# A minibinder against glycine cleavage system H protein

The target was the glycine cleavage system H protein of Xanthomonas campestris pv. campestris.

Target sequence: MSEIPGDLKFLKSHEWARVEGNGRVTVGISDHAQGLLGDLVYVELPAVGDTVQAGNGAAVVESVKAASDVYSPVTGTVVEVNASLSDKPETINEDAYGEGWIFVVEIDDKEQLNELLAPDDYAELLEDDAH

Starting binder: SAEFASFLAIVERRLSPSEQEEFFDAARRRFGGVPESEWEFILPELVDLFREVVREHNRRRRRAAR

Predicted complex (target, then binder):
Amino acid sequence: MSEIPGDLKFLKSHEWARVEGNGRVTVGISDHAQGLLGDLVYVELPAVGDTVQAGNGAAVVESVKAASDVYSPVTGTVVEVNASLSDKPETINEDAYGEGWIFVVEIDDKEQLNELLAPDDYAELLEDDAH
Amino acid sequence: SAEFASFLAIVERRLSPSEQEEFFDAARRRFGGVPESEWEFILPELVDLFREVVREHNRRRRRAAR
């Protein structure tokens, strides 16, 4: 049974978004995504102050199997990055939904959250991709 | 293997030439009992070493920025 956190929203590209309630959105990659990538060896973080746009790359994760852009689920400004990932990228493999968070975006327009996948819709997408 | 070749590309992309030399010197010291033609079979151990080298480089860079 896959554990899809009920408090998150998702992109089809397997990024998650946690709405923090203060205009901030925390972003990471799903447990499914880290499983597909395998052991991460490098994370390229955005800079605090960067502007990001929904659907565009904001960070990069690399494993021996693949390199993947981490797309931002929202448009806004990066206000925090998980700097520990520069030293220990495997934290994403170990705790993708928790300590494996990658960056935080401050947003002005909460309506963009309505375009993200709810947990049940993301779970359905995972079922369809498996077939 | 394709994964070993991809790992070597990451080493080349993410480390400077001097850091690459440091990495391979450390690998030869740590895994000297393994012929280099067989290093594809110890890829997890080589990845761990790469992470150590990147972490040490990050520490040195933070000290230099002080």

All structures and effects on binding were computed, not measured, and may be mistaken.

## Helix 1 and the target's V64 loop

The first mutant carried S6T in binder helix 1, where serine had hydrogen-bonded to the backbone of target V64. It came out ahead in the prediction and became the parent, the design to which further changes were added. Threonine packed against V64 instead, suggesting that its extra methyl group suited this nonpolar spot.

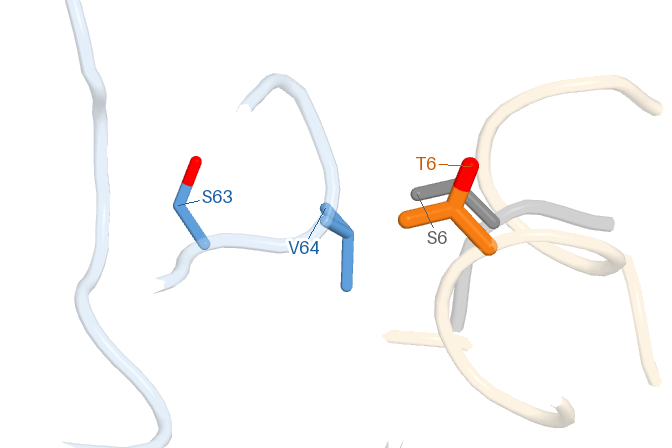
S6T beside target S63 and V64, with the old side chain gray, the new one orange and target residues blue. Only one of the repeated predictions is pictured each time, with dashes for its possible hydrogen bonds; only those that persist from model to model count as bonds in the text.

E3D shortened a helix 1 glutamate that rested on target V64. The mutant underperformed in silico and was dropped. Aspartate still touched V64 and binder R14 gained packing on target E44, but binder L43 and F50 lost target V64 and V41, respectively. Those nonpolar losses may have outweighed the gain.

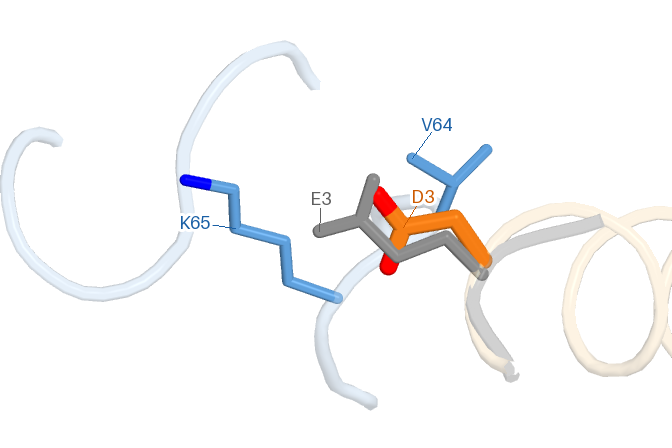
E3D near target V64 and K65.

T6W put a large aromatic side chain where threonine met target V64. It was predicted to diminish binding, so T6 stayed. Tryptophan lay along target V64 to A67 and hydrogen-bonded to the S63 backbone, while binder E3, F7 and L43 all lost V64. The rigid ring may have crowded out its neighbors.

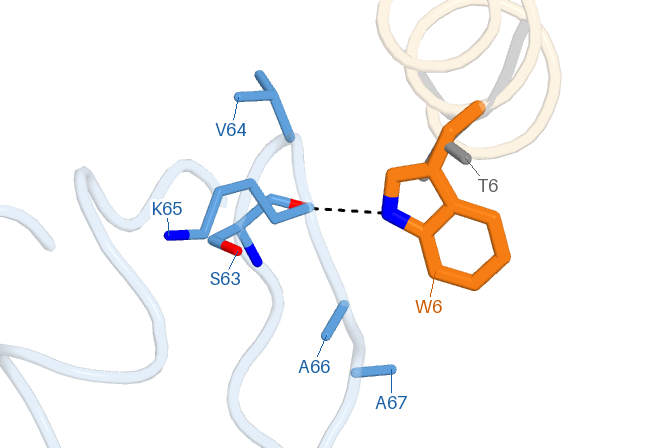
T6W with target residues S63 to A67.

## Helix 1 and the target's strands

R14H replaced a helix 1 arginine that leaned on target Y42 and formed salt bridges with target E44 and E62. This mutant came out behind in the prediction and was discarded. Histidine touched Y42 and E44 and hydrogen-bonded to E62, but the salt bridges were gone, probably because it is shorter and mostly uncharged.

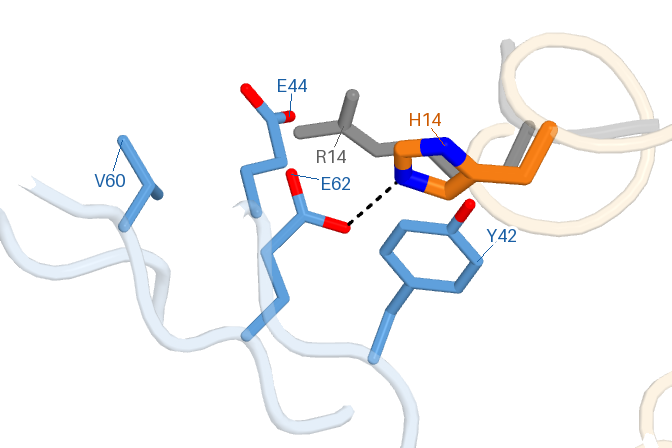
R14H among target Y42, E44, V60 and E62.

A5R+F7L+S16L combined a change at F7, which touched target V64 from helix 1, with changes at A5 in that helix and S16 in a loop, neither in lasting contact with the target. It outperformed the parent in silico and replaced it. L7 kept V64, while R5 and L16 made no stable contact. Binder V54 gained target Y42, and binder L43 lost V64. No single change could be credited.

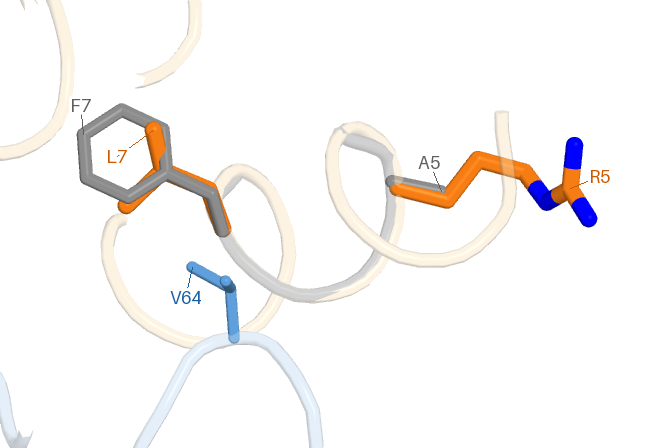
F7L and A5R, with target V64.

R14H was tried on this new parent, where arginine packed against target Y42 and E44 and paired with the charges of E44 and E62. It was predicted to diminish binding sharply, and R14 stayed. Histidine touched Y42 and hydrogen-bonded to E62 without salt bridges, and binder F50 and V54 came off Y42. The acidic pair appeared to need a long, positive partner.

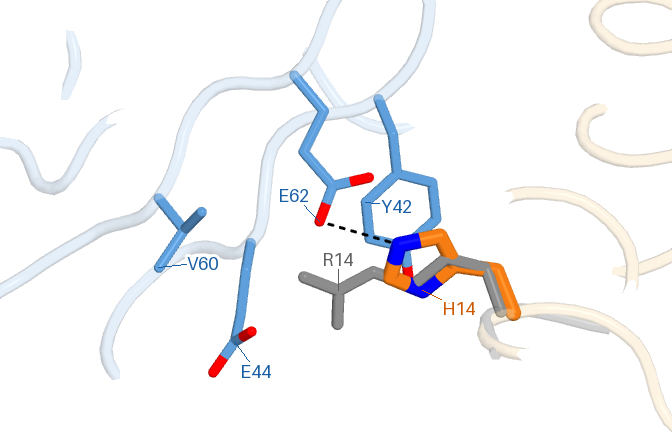
R14H with target Y42, E44, V60 and E62.

A9G removed a helix 1 methyl group that had no persistent target contact. The prediction was about level, and the parent was retained. Glycine made no steady contact either, which may explain the indifference, although binder E3 gained target K65 and binder F50 and V54 lost target Y42.

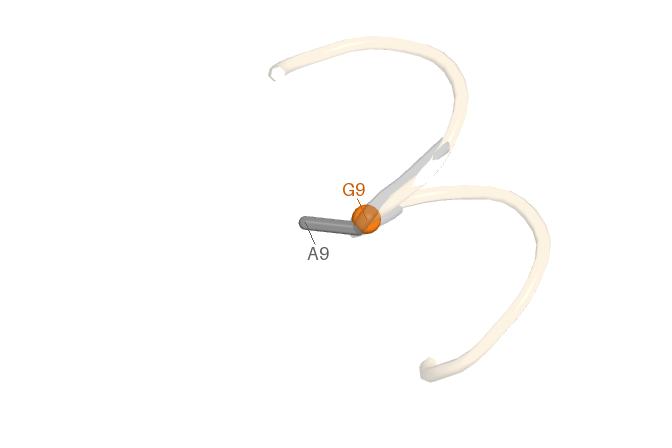
A9G, with no target residue near enough to draw.

## Helix 3 and the target's acidic residues

N58Q lengthened a helix 3 asparagine that hydrogen-bonded to target D87 and the backbone of target S86. The mutant fell far behind in the prediction and was dropped. Glutamine merely rested on S86, with neither bond. Although binder T6 and R55 gained bonds to the target backbone, this site seemed to require asparagine's shorter reach.

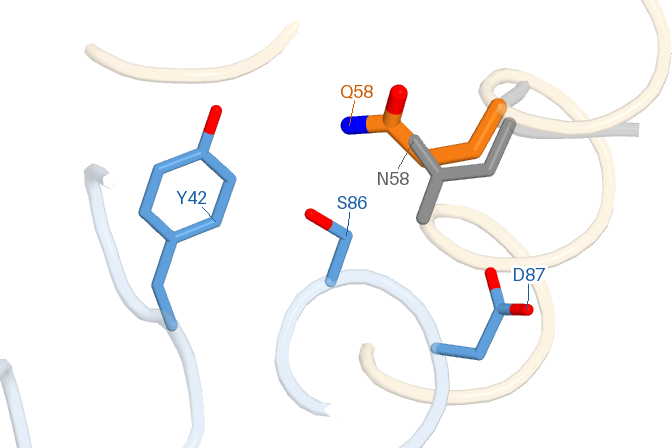
N58Q near target Y42, S86 and D87.

R51K exchanged positive residues in helix 3, where arginine had packed and formed a salt bridge with target E90 and bonded to the backbone of target L40. The change was predicted to boost binding and was carried forward. Lysine kept the bridge and the backbone bond, added a salt bridge to target D39, and packed on target V41, which binder I10 left. Engaging both acids plausibly accounted for the gain.

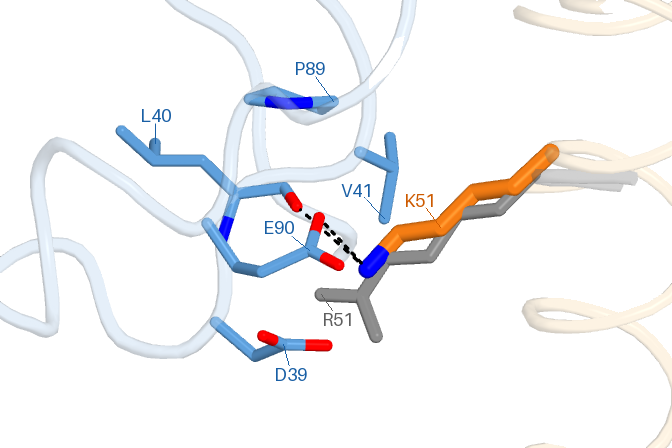
R51K among target D39, L40, V41, P89 and E90.

## Both helices around target V41 and V64

T6Q offered a longer polar side chain in place of the threonine against target V64. It performed much like the parent in silico and was not adopted. Glutamine still packed there, perhaps enough to preserve the fit, though binder L7 lost V64 and binder K51 lost its bond to target L40.

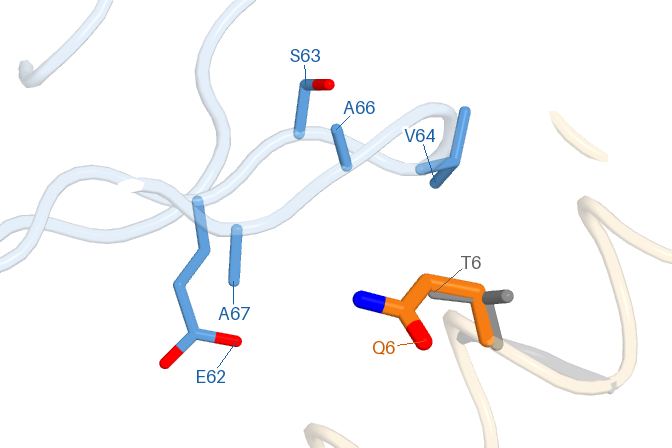
T6Q near target E62, S63, V64, A66 and A67.

T6R+K51R+N58R altered the threonine on target V64, the lysine bridging target D39 and E90, and the asparagine bonded to target S86 and D87. It underperformed heavily in silico, leaving the parent in place. R6 engaged target V64 and K65, R51 lacked the D39 bridge, and R58 reached target Y42 and kept S86 but lost D87. Binder V47, F50 and V54 also lost packing. The helix 3 losses were a plausible cause, but this mutant could not separate the changes.

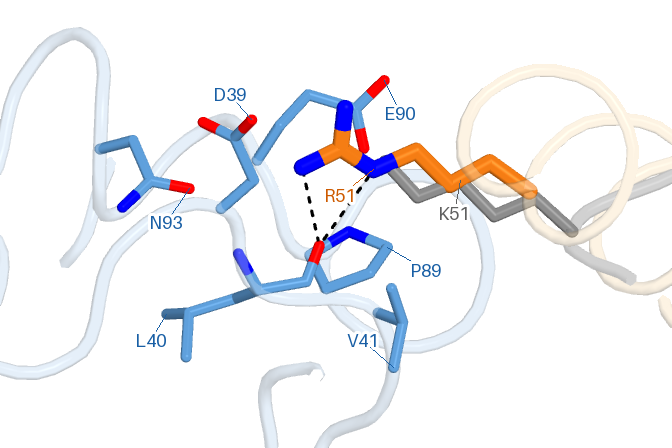
K51R with nearby target residues, including D39, L40, V41 and E90.

V47R introduced a long, charged side chain where a helix 3 valine sat against target V41. Predicted binding diminished greatly, and V47 was kept. The binder could not be placed reliably, so there were no new contacts to interpret. Arginine probably fitted poorly into this nonpolar contact.

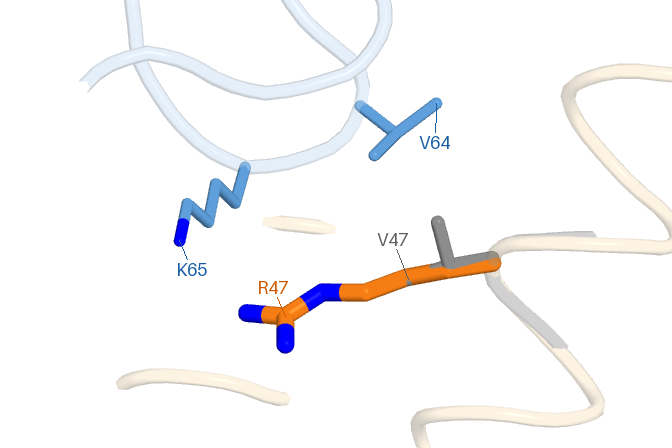
V47R with target V64 and K65, the old binder superimposed on the new pose.

E3D returned on the current parent, whose glutamate still touched target V64. This time the prediction hardly moved, and E3 remained. Aspartate kept V64, binder T6 bonded to its backbone, and binder L7 lost it. Binder F50 now held on to target V41, so the earlier penalty may have depended on the surrounding sequence.

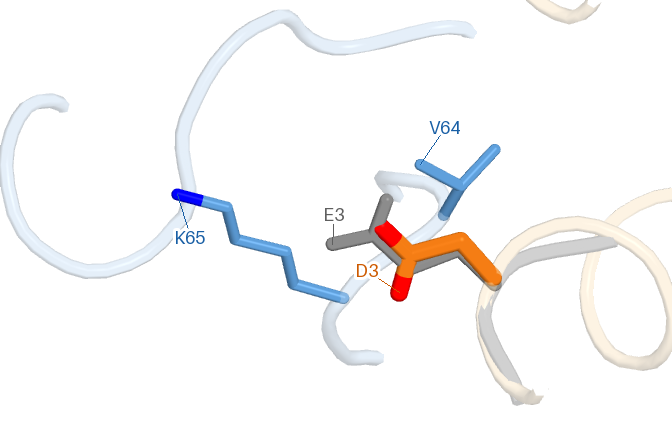
E3D beside target V64 and K65.

T6F+R14V+F50M changed the threonine on target V64, the arginine bridging target E44 and E62, and a helix 3 phenylalanine covering target V41 and Y42. It came out far behind in the prediction and was set aside. No trustworthy arrangement emerged. Valine could not supply the salt bridges, but any of the changes might have contributed.

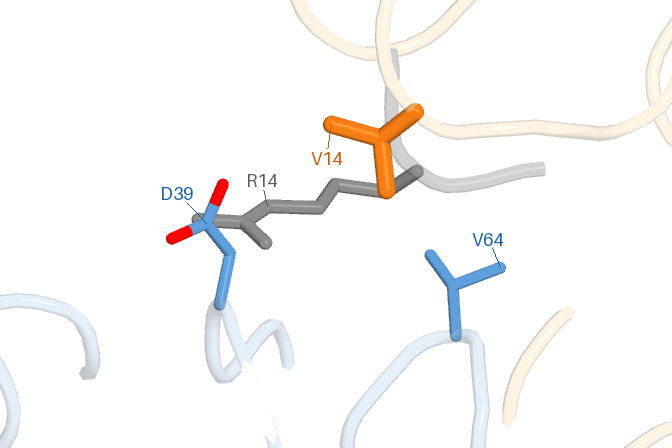
R14V with target D39 and V64, the old binder overlaid on the new pose.

T6Y+R13Y+R14Y placed tyrosines along helix 1, where T6 met target V64, R13 paired with target E62, and R14 with both E44 and E62. The mutant underperformed by a wide margin in silico and was dropped. Its position on the target was uncertain. Removing both positive charges opposite the acids was a likely, though unisolated, cause.

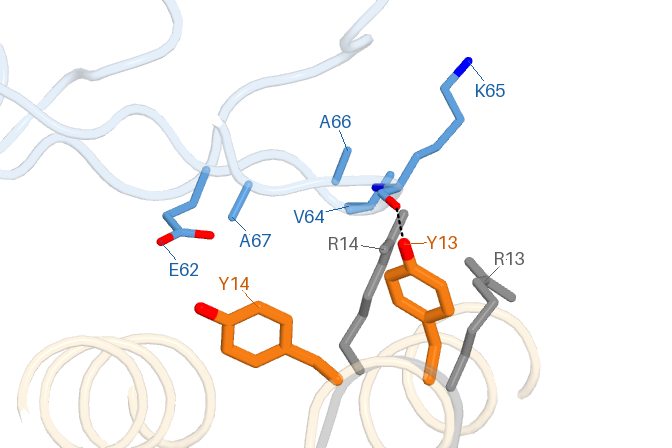
R14Y and R13Y with target E62 and V64 to A67, the old binder superimposed on the new pose.

T6M+R13H+F50L replaced the side chains contacting target V64, E62 and the V41/Y42 pair, respectively. It was predicted to diminish binding severely and was not kept. The modelled complex was too uncertain to reveal a reason, but retaining binder R14 was evidently not enough.

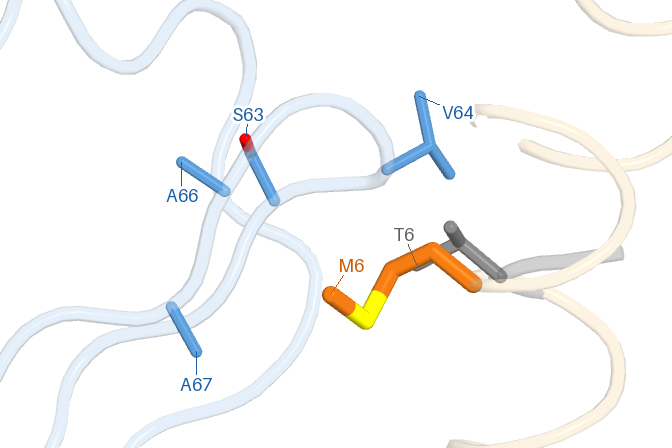
T6M near target S63, V64, A66 and A67.

E3Q+I10F+R14H changed helix 1 where E3 touched target V64, I10 lay against target E62, and R14 bridged target E44 and E62. It landed far behind the parent in the prediction and was discarded. No dependable binding mode was found. R14H had already been unfavorable alone and may have sufficed, leaving the other changes' effects unknown.

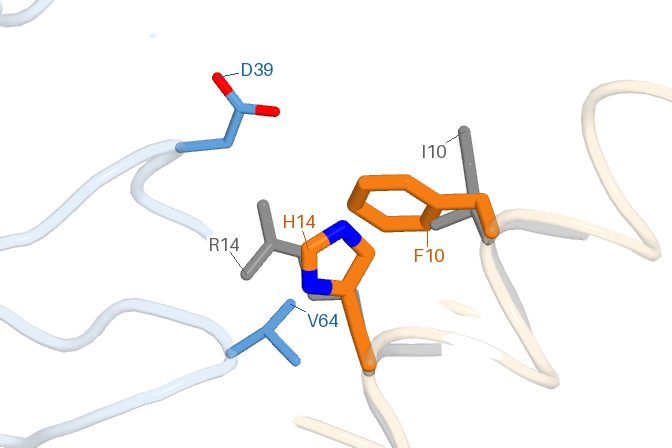
R14H and I10F with target D39 and V64, the old binder overlaid on the new pose.

## The flanks at target D87 and V64

R55Y swapped out a helix 3 arginine that lay against target D87 and hydrogen-bonded to its backbone. The mutant strongly underperformed in silico, so R55 stayed. Tyrosine kept the packing but not the bond. Binder V47 and V54 lost target V41 and Y42, respectively, while binder I10 regained V41. A flexible, positive side chain probably suited this acidic region better.

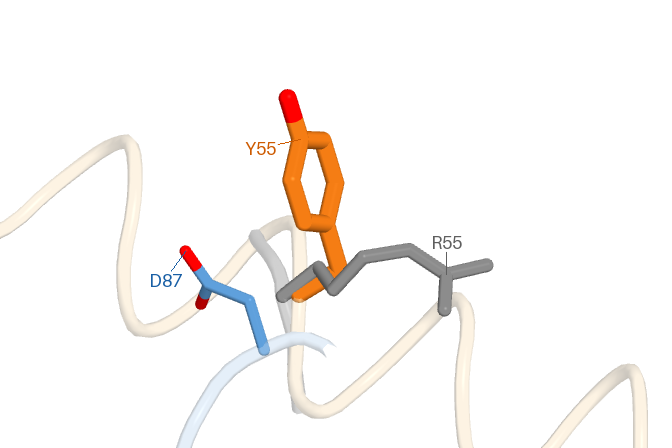
R55Y beside target D87.

T6R, now on its own, replaced the threonine resting on target V64. It was predicted to leave binding about the same, and the parent stood. Arginine formed a salt bridge with target E62, bonded to the S63 backbone and stretched along V64 to A67. Binder L7 lost V64 and binder V54 lost target Y42, possibly cancelling those gains.

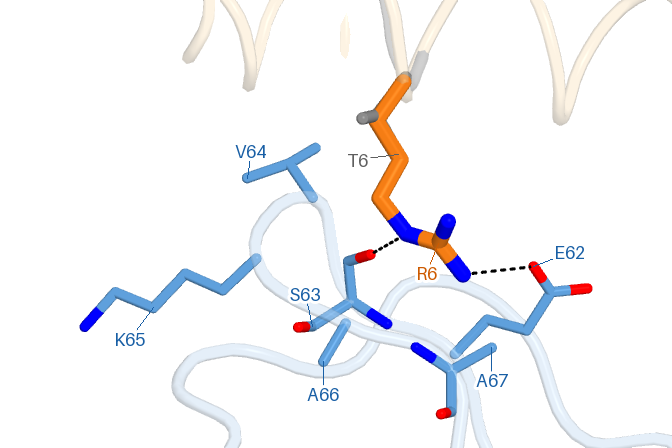
T6R with target residues E62 to A67.

## The whole interface

The best design carried A5R+S6T+F7L+S16L+R51K and came out far ahead of the start in the prediction, with a confidently modelled interface.

Final binder: SAEFRTLLAIVERRLLPSEQEEFFDAARRRFGGVPESEWEFILPELVDLFKEVVREHNRRRRRAAR

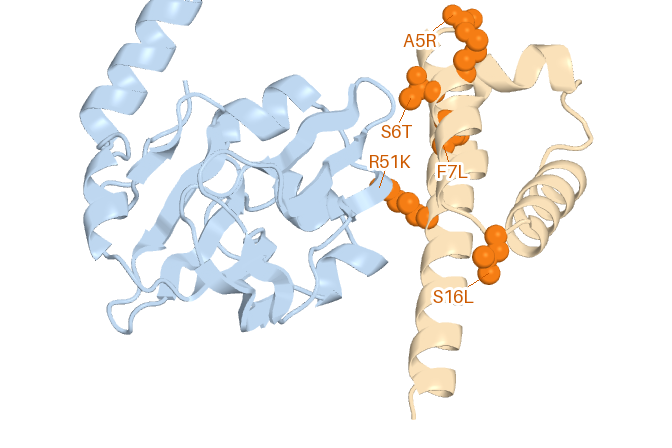
The final complex, with the target pale blue, the binder pale orange and side chains that differ from the start as orange spheres.

The predictions favored a nonpolar center bordered by positive charges. Binder V47, F50 and V54 covered target V41 and Y42, while binder E3, T6 and L7 gathered around target V64. At binder position 6, threonine beat serine, and glutamine or arginine did about as well as threonine.

Around that center, the favored design set R13 against target E62, R14 against target E44 and E62, and lysine rather than arginine at 51 between target D39 and E90. Near target S86 and D87, the predictions preferred arginine at binder position 55 and the short amide of N58, while binder R62, never varied, paired with D87.

The predictions argued against histidine at binder position 14, arginine at 47, tyrosine at 55, glutamine at 58 and tryptophan at 6. Extra contacts from a larger side chain at position 6 brought no predicted benefit when its neighbors lost their own.